# A minibinder against a metal-binding protein from Acidobacteriaceae

The target was a metal-binding protein from Acidobacteriaceae, or possibly one domain of it.

Target sequence: MKNPLKTYTSPWEGRLILACQKCQKKLKGNDDLHALAKLAKTVKRYNKLHPTKTLEIVNVPCMDLCPKNGVAVCDPCNPLRLSILRSAEDIERLER

Starting binder: GKEEEKEIIKDMIESYKEMLKELEELLKKYEKKAKSKNPKDRRIYSMVKNLISVLKYFIKEAENYKGKGKSIKEQIARYHYMHIFLLRIKALQ

Predicted starting complex, target first:
Amino acid sequence: MKNPLKTYTSPWEGRLILACQKCQKKLKGNDDLHALAKLAKTVKRYNKLHPTKTLEIVNVPCMDLCPKNGVAVCDPCNPLRLSILRSAEDIERLER
Amino acid sequence: GKEEEKEIIKDMIESYKEMLKELEELLKKYEKKAKSKNPKDRRIYSMVKNLISVLKYFIKEAENYKGKGKSIKEQIARYHYMHIFLLRIKALQ
Repeated sequence: MKNPLKTYTSPWEGRLILACQKCQKKLKGNDDLHALAKLAKTVKRYNKLHPTKTLEIVNVPCMDLCPKNGVAVCDPCNPLRLSILRSAEDIERLER
Repeated sequence: GKEEEKEIIKDMIESYKEMLKELEELLKKYEKKAKSKNPKDRRIYSMVKNLISVLKYFIKEAENYKGKGKSIKEQIARYHYMHIFLLRIKALQ
């Protein structure tokens, strides 16, 4: 009847989270928040421990929210909501 | 595969060029508001100007995509970033 929808295979399997790279670079050398300075790497290790609830962190430019001691993130499924990660514990809350 | 990735990149570039046109029209609208007394107008002008610069860079890298540099995942995430940021600019107006 109709032409099929033009579709593509998603290159990731978990939830996509956009993470501000500038926020992460500001946290270099912060001993208390070092897990947030390399968020994609930190989450990659976490995904190995929790394979059914994986996150795909991709670094992006500033999203016009620049916390001093945190990392701004956005789930594209909720595009008008930004969250600020302030600790490793907050990373676990993203998976929920 | 690689053929699907090339098609995704082609569609992204077409969309980026439409976004760039929209942003350049917004920049003209806000051009005289760079030093406005209204901080909301100054913020919108700054956001539009910065986003144009970022989008031009994203277009350049997408046009030169040969499987080197940023992965297809990162290219698609950049596309989502542009849409999200455009939505935020529209919501602020």

Every structure here was computed, and every statement about binding rests on a prediction for the interface, not on a measurement.

## Trial 1: E7L/A77I

In the binder's first helix, E7 formed a salt bridge with target K6 and lay against Y8; in its third, A77 rested on target V58. The double mutant ranked lower than the starting design, and the model could not place it reliably. A lost charge pair or crowding by isoleucine could have been responsible, but the mutations were not separated.

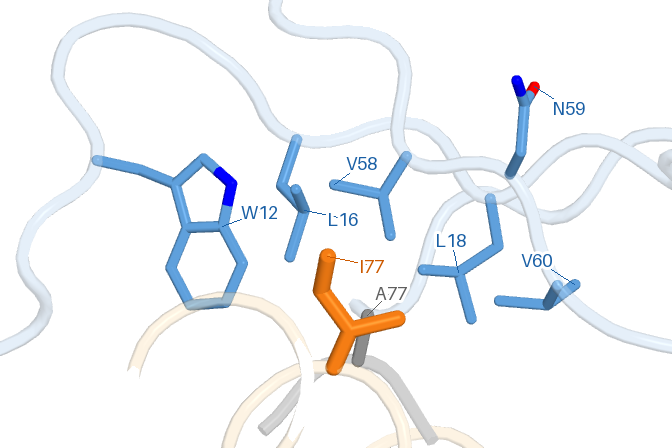
A77I near target W12, L16, L18 and V58, with the old side chain gray, the new one orange and the target's residues blue. Throughout, dashed lines are the polar contacts of just the one model drawn; the text counts only contacts that most of the models share.

## Trial 2: V54T

V54, in the binder's second helix, only grazed target P61. Predicted affinity held level with threonine. The similarly shaped side chain remained just as marginal, so its hydroxyl probably had little to gain or disturb.

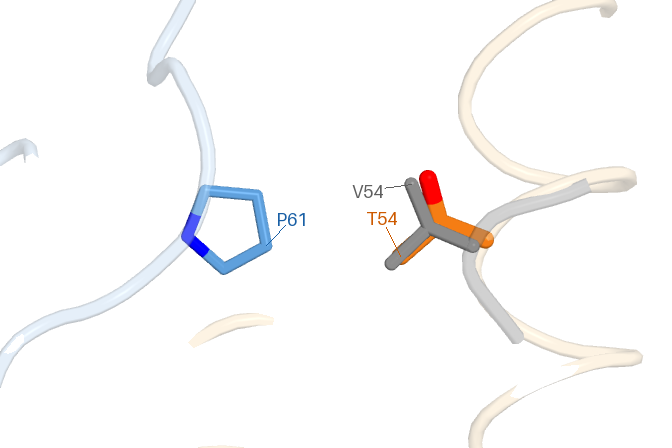
V54T beside target P61.

## Trial 3: K73F

Binder K73, in the third helix, lay along target P11 and W12 and paired with E56. With phenylalanine, predicted affinity fell. No dependable pose emerged, but a rigid, neutral ring presumably could not replace a flexible chain that offered both hydrocarbon contact and positive charge.

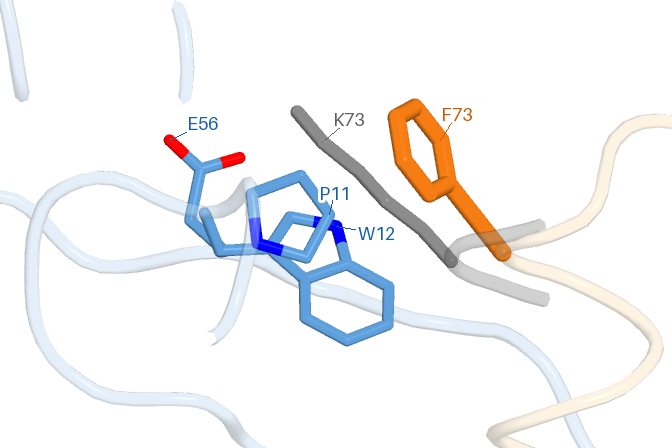
K73F with target P11, W12 and E56.

## Trial 4: F58Y/K73R

F58, in the binder's second helix, rested against target P61, while K73 bridged to target E56 beside P11 and W12. This pair of conservative mutations scored below the starting design. Its placement was too uncertain to show whether the added hydroxyl, the broader charged group or their combination was at fault.

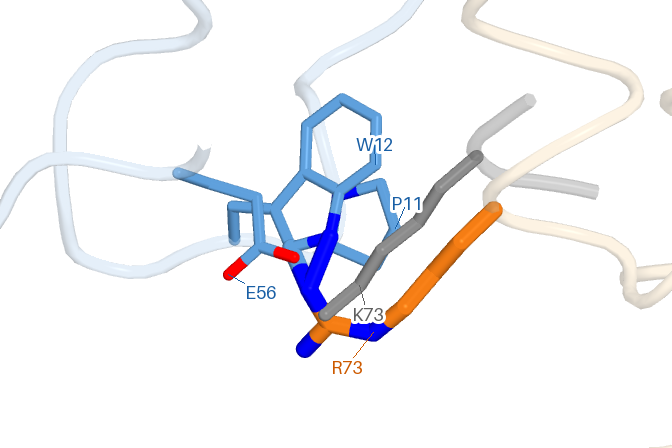
K73R with target P11, W12 and E56.

## Trial 5: I84K

Binder I84, in the third helix, sat against a nonpolar patch formed by target C74, P76 and P79. The lysine variant ranked about level with the starting design and was not kept. It adopted a different pose, however, with K84 against target C77, so the tie was no evidence that the original patch accepted a charge.

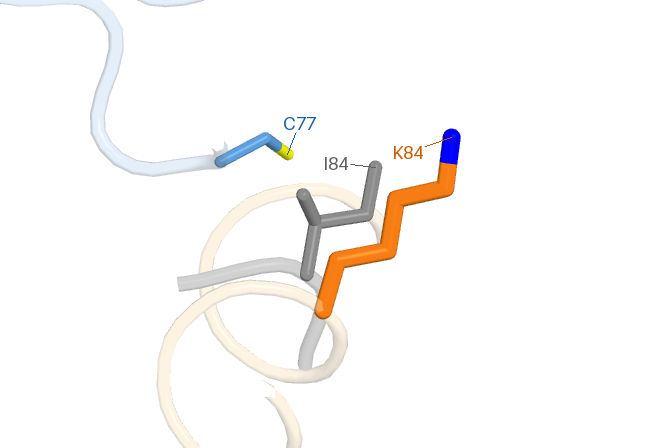
I84K near target C77, with the old binder laid onto the new pose.

## Trial 6: I84V

The same isoleucine, lying on target C74, P76 and P79, was shortened by one carbon. Predicted affinity rose, and this variant became the working design. Valine retained all three partners, while binder K73 gained packing against target E56 and V58. The smaller side chain may have let the helix settle more closely along its length.

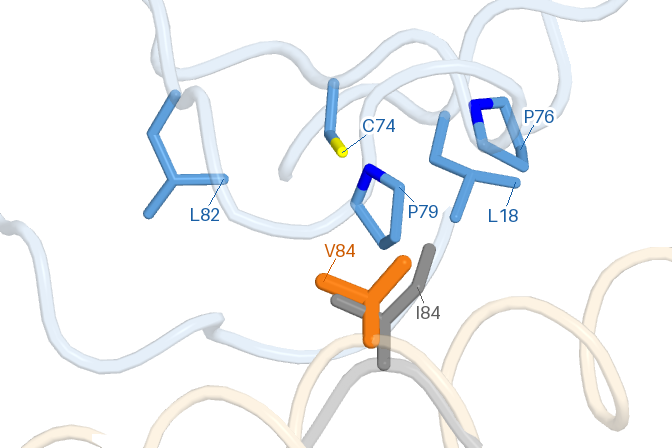
I84V among target C74, P76, P79 and L82.

## Trial 7: F85M

The neighboring binder residue, F85, contacted M63 and D64 in a target loop. Methionine scored far above the working design and was carried forward with I84V.

M85 touched only target M63, and binder K73 lost its contact with target V58, so added contacts did not explain the large gain. Plausibly, a flexible thioether chain fitted M63 better than a rigid ring did, without pressing a nonpolar face against the charged D64.

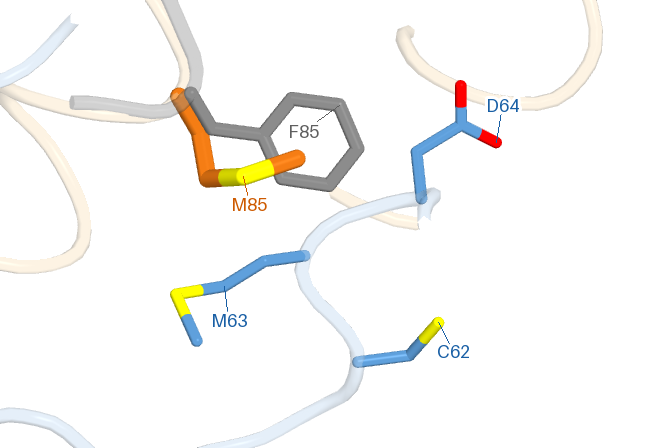
F85M beside target C62, M63 and D64.

## Trial 8: H80A

H80, in the binder's third helix, reached target L16 and P76. Removing its ring left predicted affinity essentially unchanged, and histidine stayed. Alanine kept the contact with P76 but lost L16, suggesting that the longer reach contributed little.

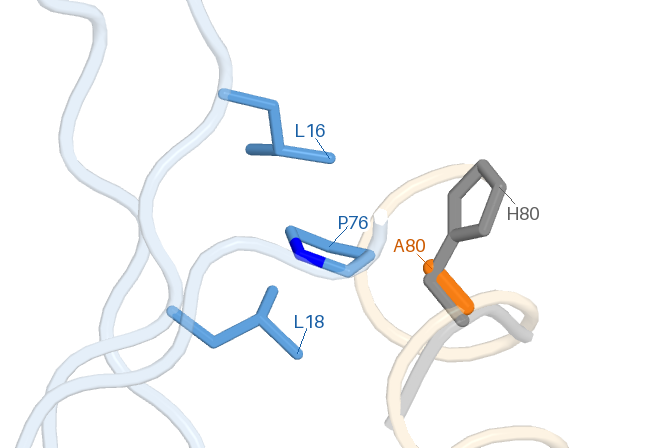
H80A near target L16, L18 and P76.

## Trial 9: I8M

Binder I8, in the first helix, leaned on the ring of target Y8. The methionine variant was, by the model, about as likely to bind as the working design. M8 met the same tyrosine, which apparently accepted either a branched or a linear nonpolar partner.

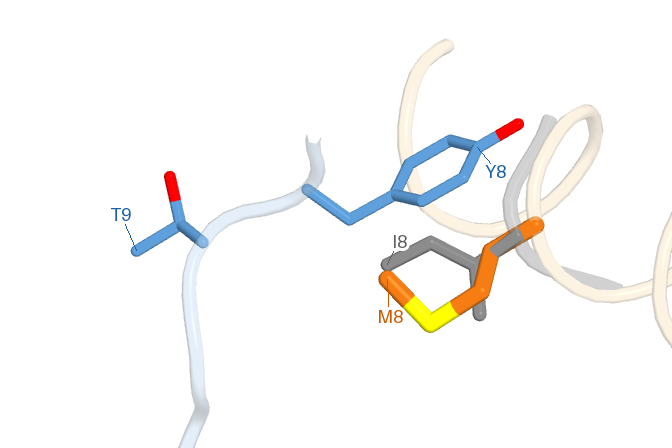
I8M beside target Y8 and T9.

## Trial 10: V54I

Binder V54, at the fringe of target P61, was lengthened by one carbon. The ranking hardly moved. Isoleucine did make fuller contact with the proline, but this small addition at the edge of the interface seemed to be worth little.

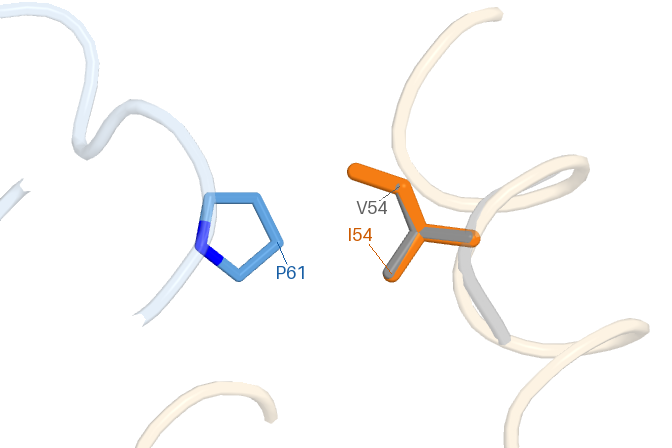
V54I beside target P61.

## Trial 11: R88W

Late in the binder's third helix, R88 hydrogen-bonded to the backbone of target M63 and D64 and lay against L82. The tryptophan variant was predicted to bind more weakly. W88 bonded instead to the backbone of target P79 and touched L80 and L82. The extra nonpolar contact probably failed to repay the loss of arginine's hold on the M63–D64 loop.

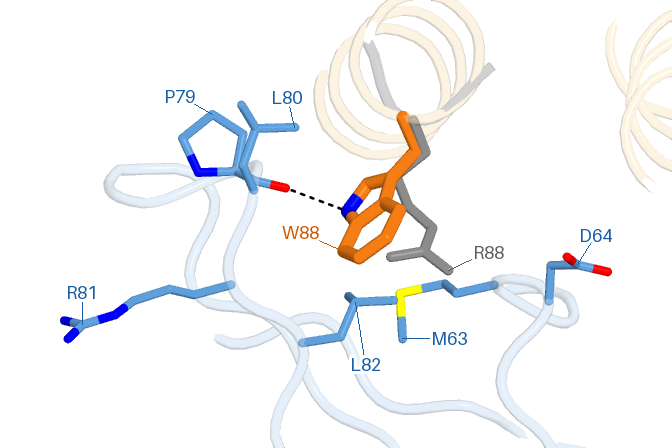
R88W with target M63, D64, P79, L80 and L82.

## Trial 12: K73R

Binder K73, still beside target P11 and W12 and paired with E56, was now changed to arginine alone. The variant scored on a par with the working design and was not adopted. Arginine preserved those interactions, and binder A91 picked up target L80. Either long cation thus seemed suitable. This cast suspicion on F58Y in trial 4, although the background had since changed.

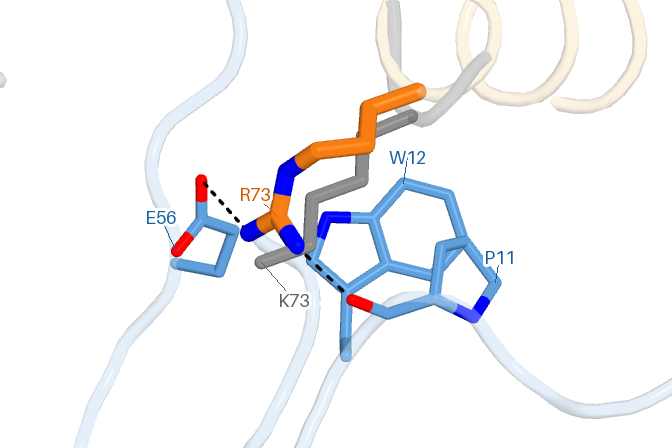
K73R with target P11, W12 and E56.

## Trial 13: R43Y

R43, in the binder's second helix, held target D64 through a salt bridge and a hydrogen bond to its backbone. Tyrosine ranked lower. It kept a backbone hydrogen bond and lay against D64 but could not pair with the carboxylate, which pointed to charge as arginine's important contribution.

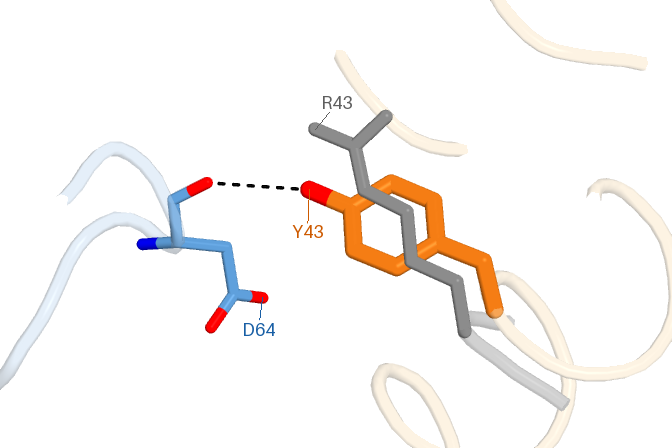
R43Y beside target D64.

## Trial 14: E4M

Near the start of the binder's first helix, E4 contacted target Y8 and hydrogen-bonded to the backbone of T9. Methionine made no appreciable difference to predicted affinity. It lost the hydrogen bond and only brushed Y8, implying that this end of the helix carried little of the load.

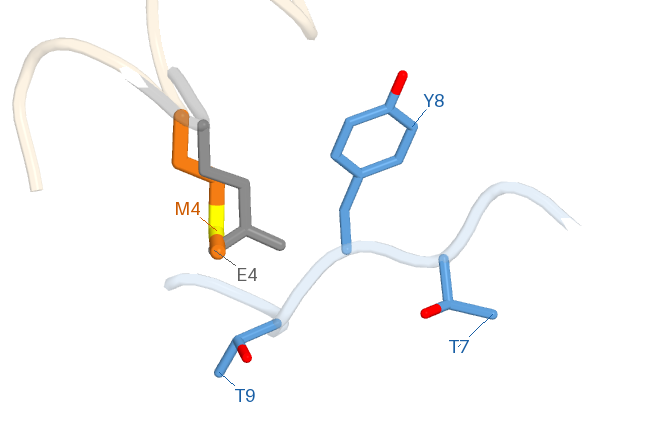
E4M near target T7, Y8 and T9.

## Trial 15: E7Y

In the working design's model, binder E7 touched target Y8, without its earlier salt bridge to K6. The tyrosine variant ranked about the same. Y7 also lay against Y8, and the aromatic pairing apparently offered no advantage over glutamate.

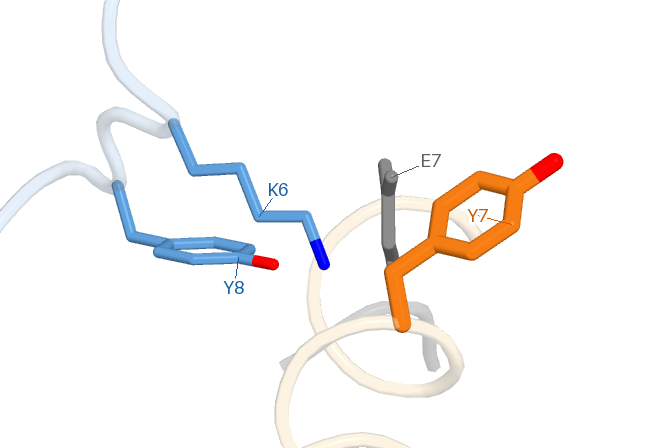
E7Y near target K6 and Y8.

## Trial 16: I76V/L87A

Both residues lay in the binder's third helix, I76 against target P11 and L87 against target P79. Together, the smaller side chains raised predicted affinity, and both entered the working design.

V76 contacted target W12 as well as P11, and A87 retained P79. Binder H80 also gained target W12, while binder A91 reached target L80. Less bulk may again have allowed a closer approach, though neither mutation could be credited individually.

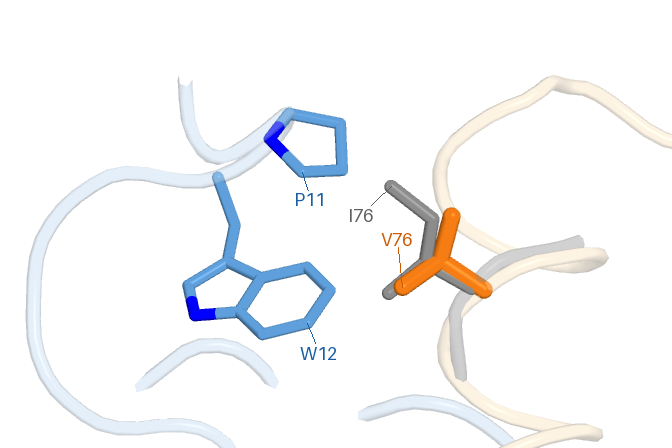
I76V beside target P11 and W12.

## Trial 17: E4A/K73E

Binder E4 touched target Y8 and bonded to the backbone of T9; binder K73 lay against target W12, E56 and V58, forming a salt bridge with E56. By the model, the double mutant was less likely to bind.

A4 made no lasting contact, and binder E7 lost target Y8. E73 touched target P11 and W12 but no longer E56 or V58. Since E4M had been tolerated, placing an acid near E56 was the likelier cause, although this trial did not isolate it.

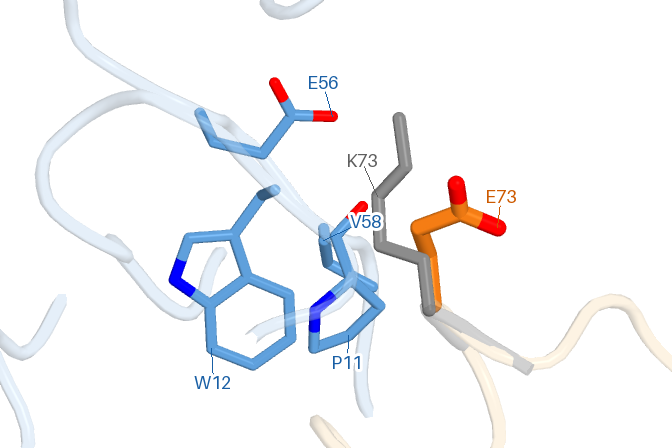
K73E with target P11, W12, E56 and V58.

## Trial 18: I8M

Binder I8, still resting on target Y8, was changed to methionine in the updated working design. Predicted affinity again stayed level. M8 kept the tyrosine contact, reinforcing the impression that the two nonpolar shapes were interchangeable here.

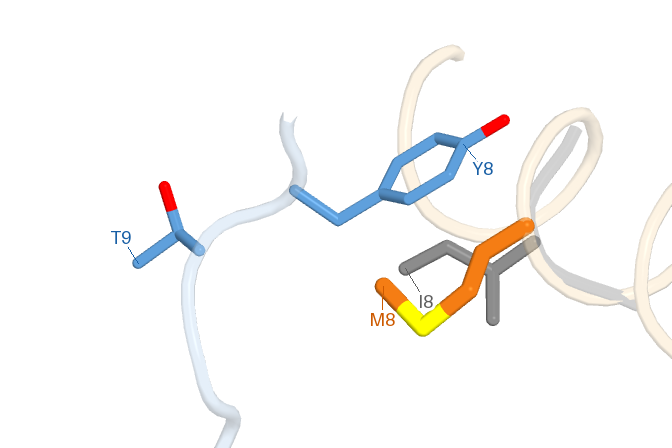
I8M beside target Y8 and T9.

## Trial 19: K32E/I72L

K32, in the binder's first helix, had no persistent contact with the target, and I72, in the third, just skimmed target P11. The pair scored much like the working design and was not retained. E32 stayed clear of the target, while L72 made fuller contact with P11, apparently too peripheral to matter.

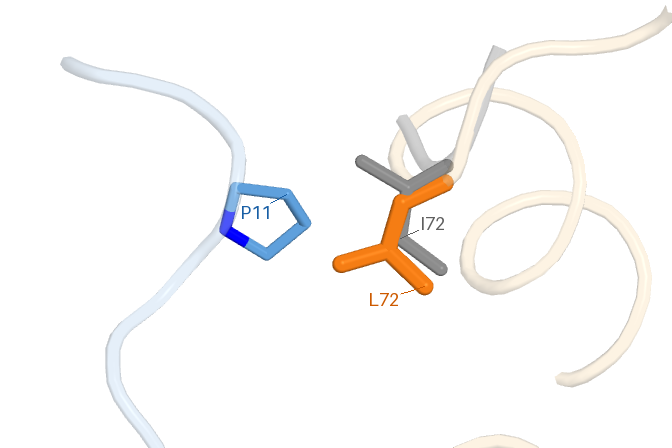
I72L beside target P11.

## The final design

The best design was that of trial 16. It carried I76V/I84V/F85M/L87A, all in the third helix, and ranked far above the start, with a confidently predicted interface.

Final binder: GKEEEKEIIKDMIESYKEMLKELEELLKKYEKKAKSKNPKDRRIYSMVKNLISVLKYFIKEAENYKGKGKSIKEQVARYHYMHVMLARIKALQ

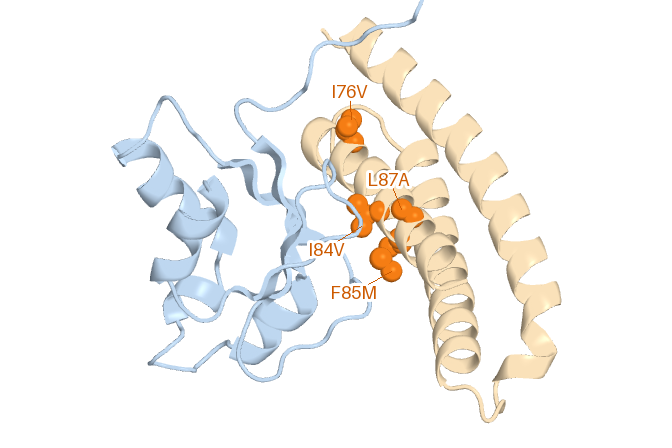
The final complex, with the target pale blue, the binder pale orange and the side chains that differ from the start as orange spheres.

## What the target wants from a binder

The predictions favored an interface carried by the binder's third helix, with modest nonpolar side chains facing the target. Methionine at 85, against target M63, gave the largest gain. Valine suited position 84 over target C74, P76 and P79, and V76 and A87 helped as a pair near target P11 and P79, respectively. Binder Y81, which lay on target V60, P61 and M63 and bonded to the backbone of C62, looked central but was never varied.

Around this core, the model preferred positive residues on the binder: lysine or arginine at 73 for target E56, arginine at 43 for target D64, and arginine at 88 for the backbone of target M63. Binder positions 4, 8, 54 and 80 tolerated the single changes tried, as did tyrosine at 7, but none brought a gain.

The predictions argued against aromatic replacements for those three cations, against the original bulk at 84 and 85, and, less certainly, against an acid at 73, isoleucine at 77 or tyrosine at 58. They favored close fit and complementary charge over simply adding contact.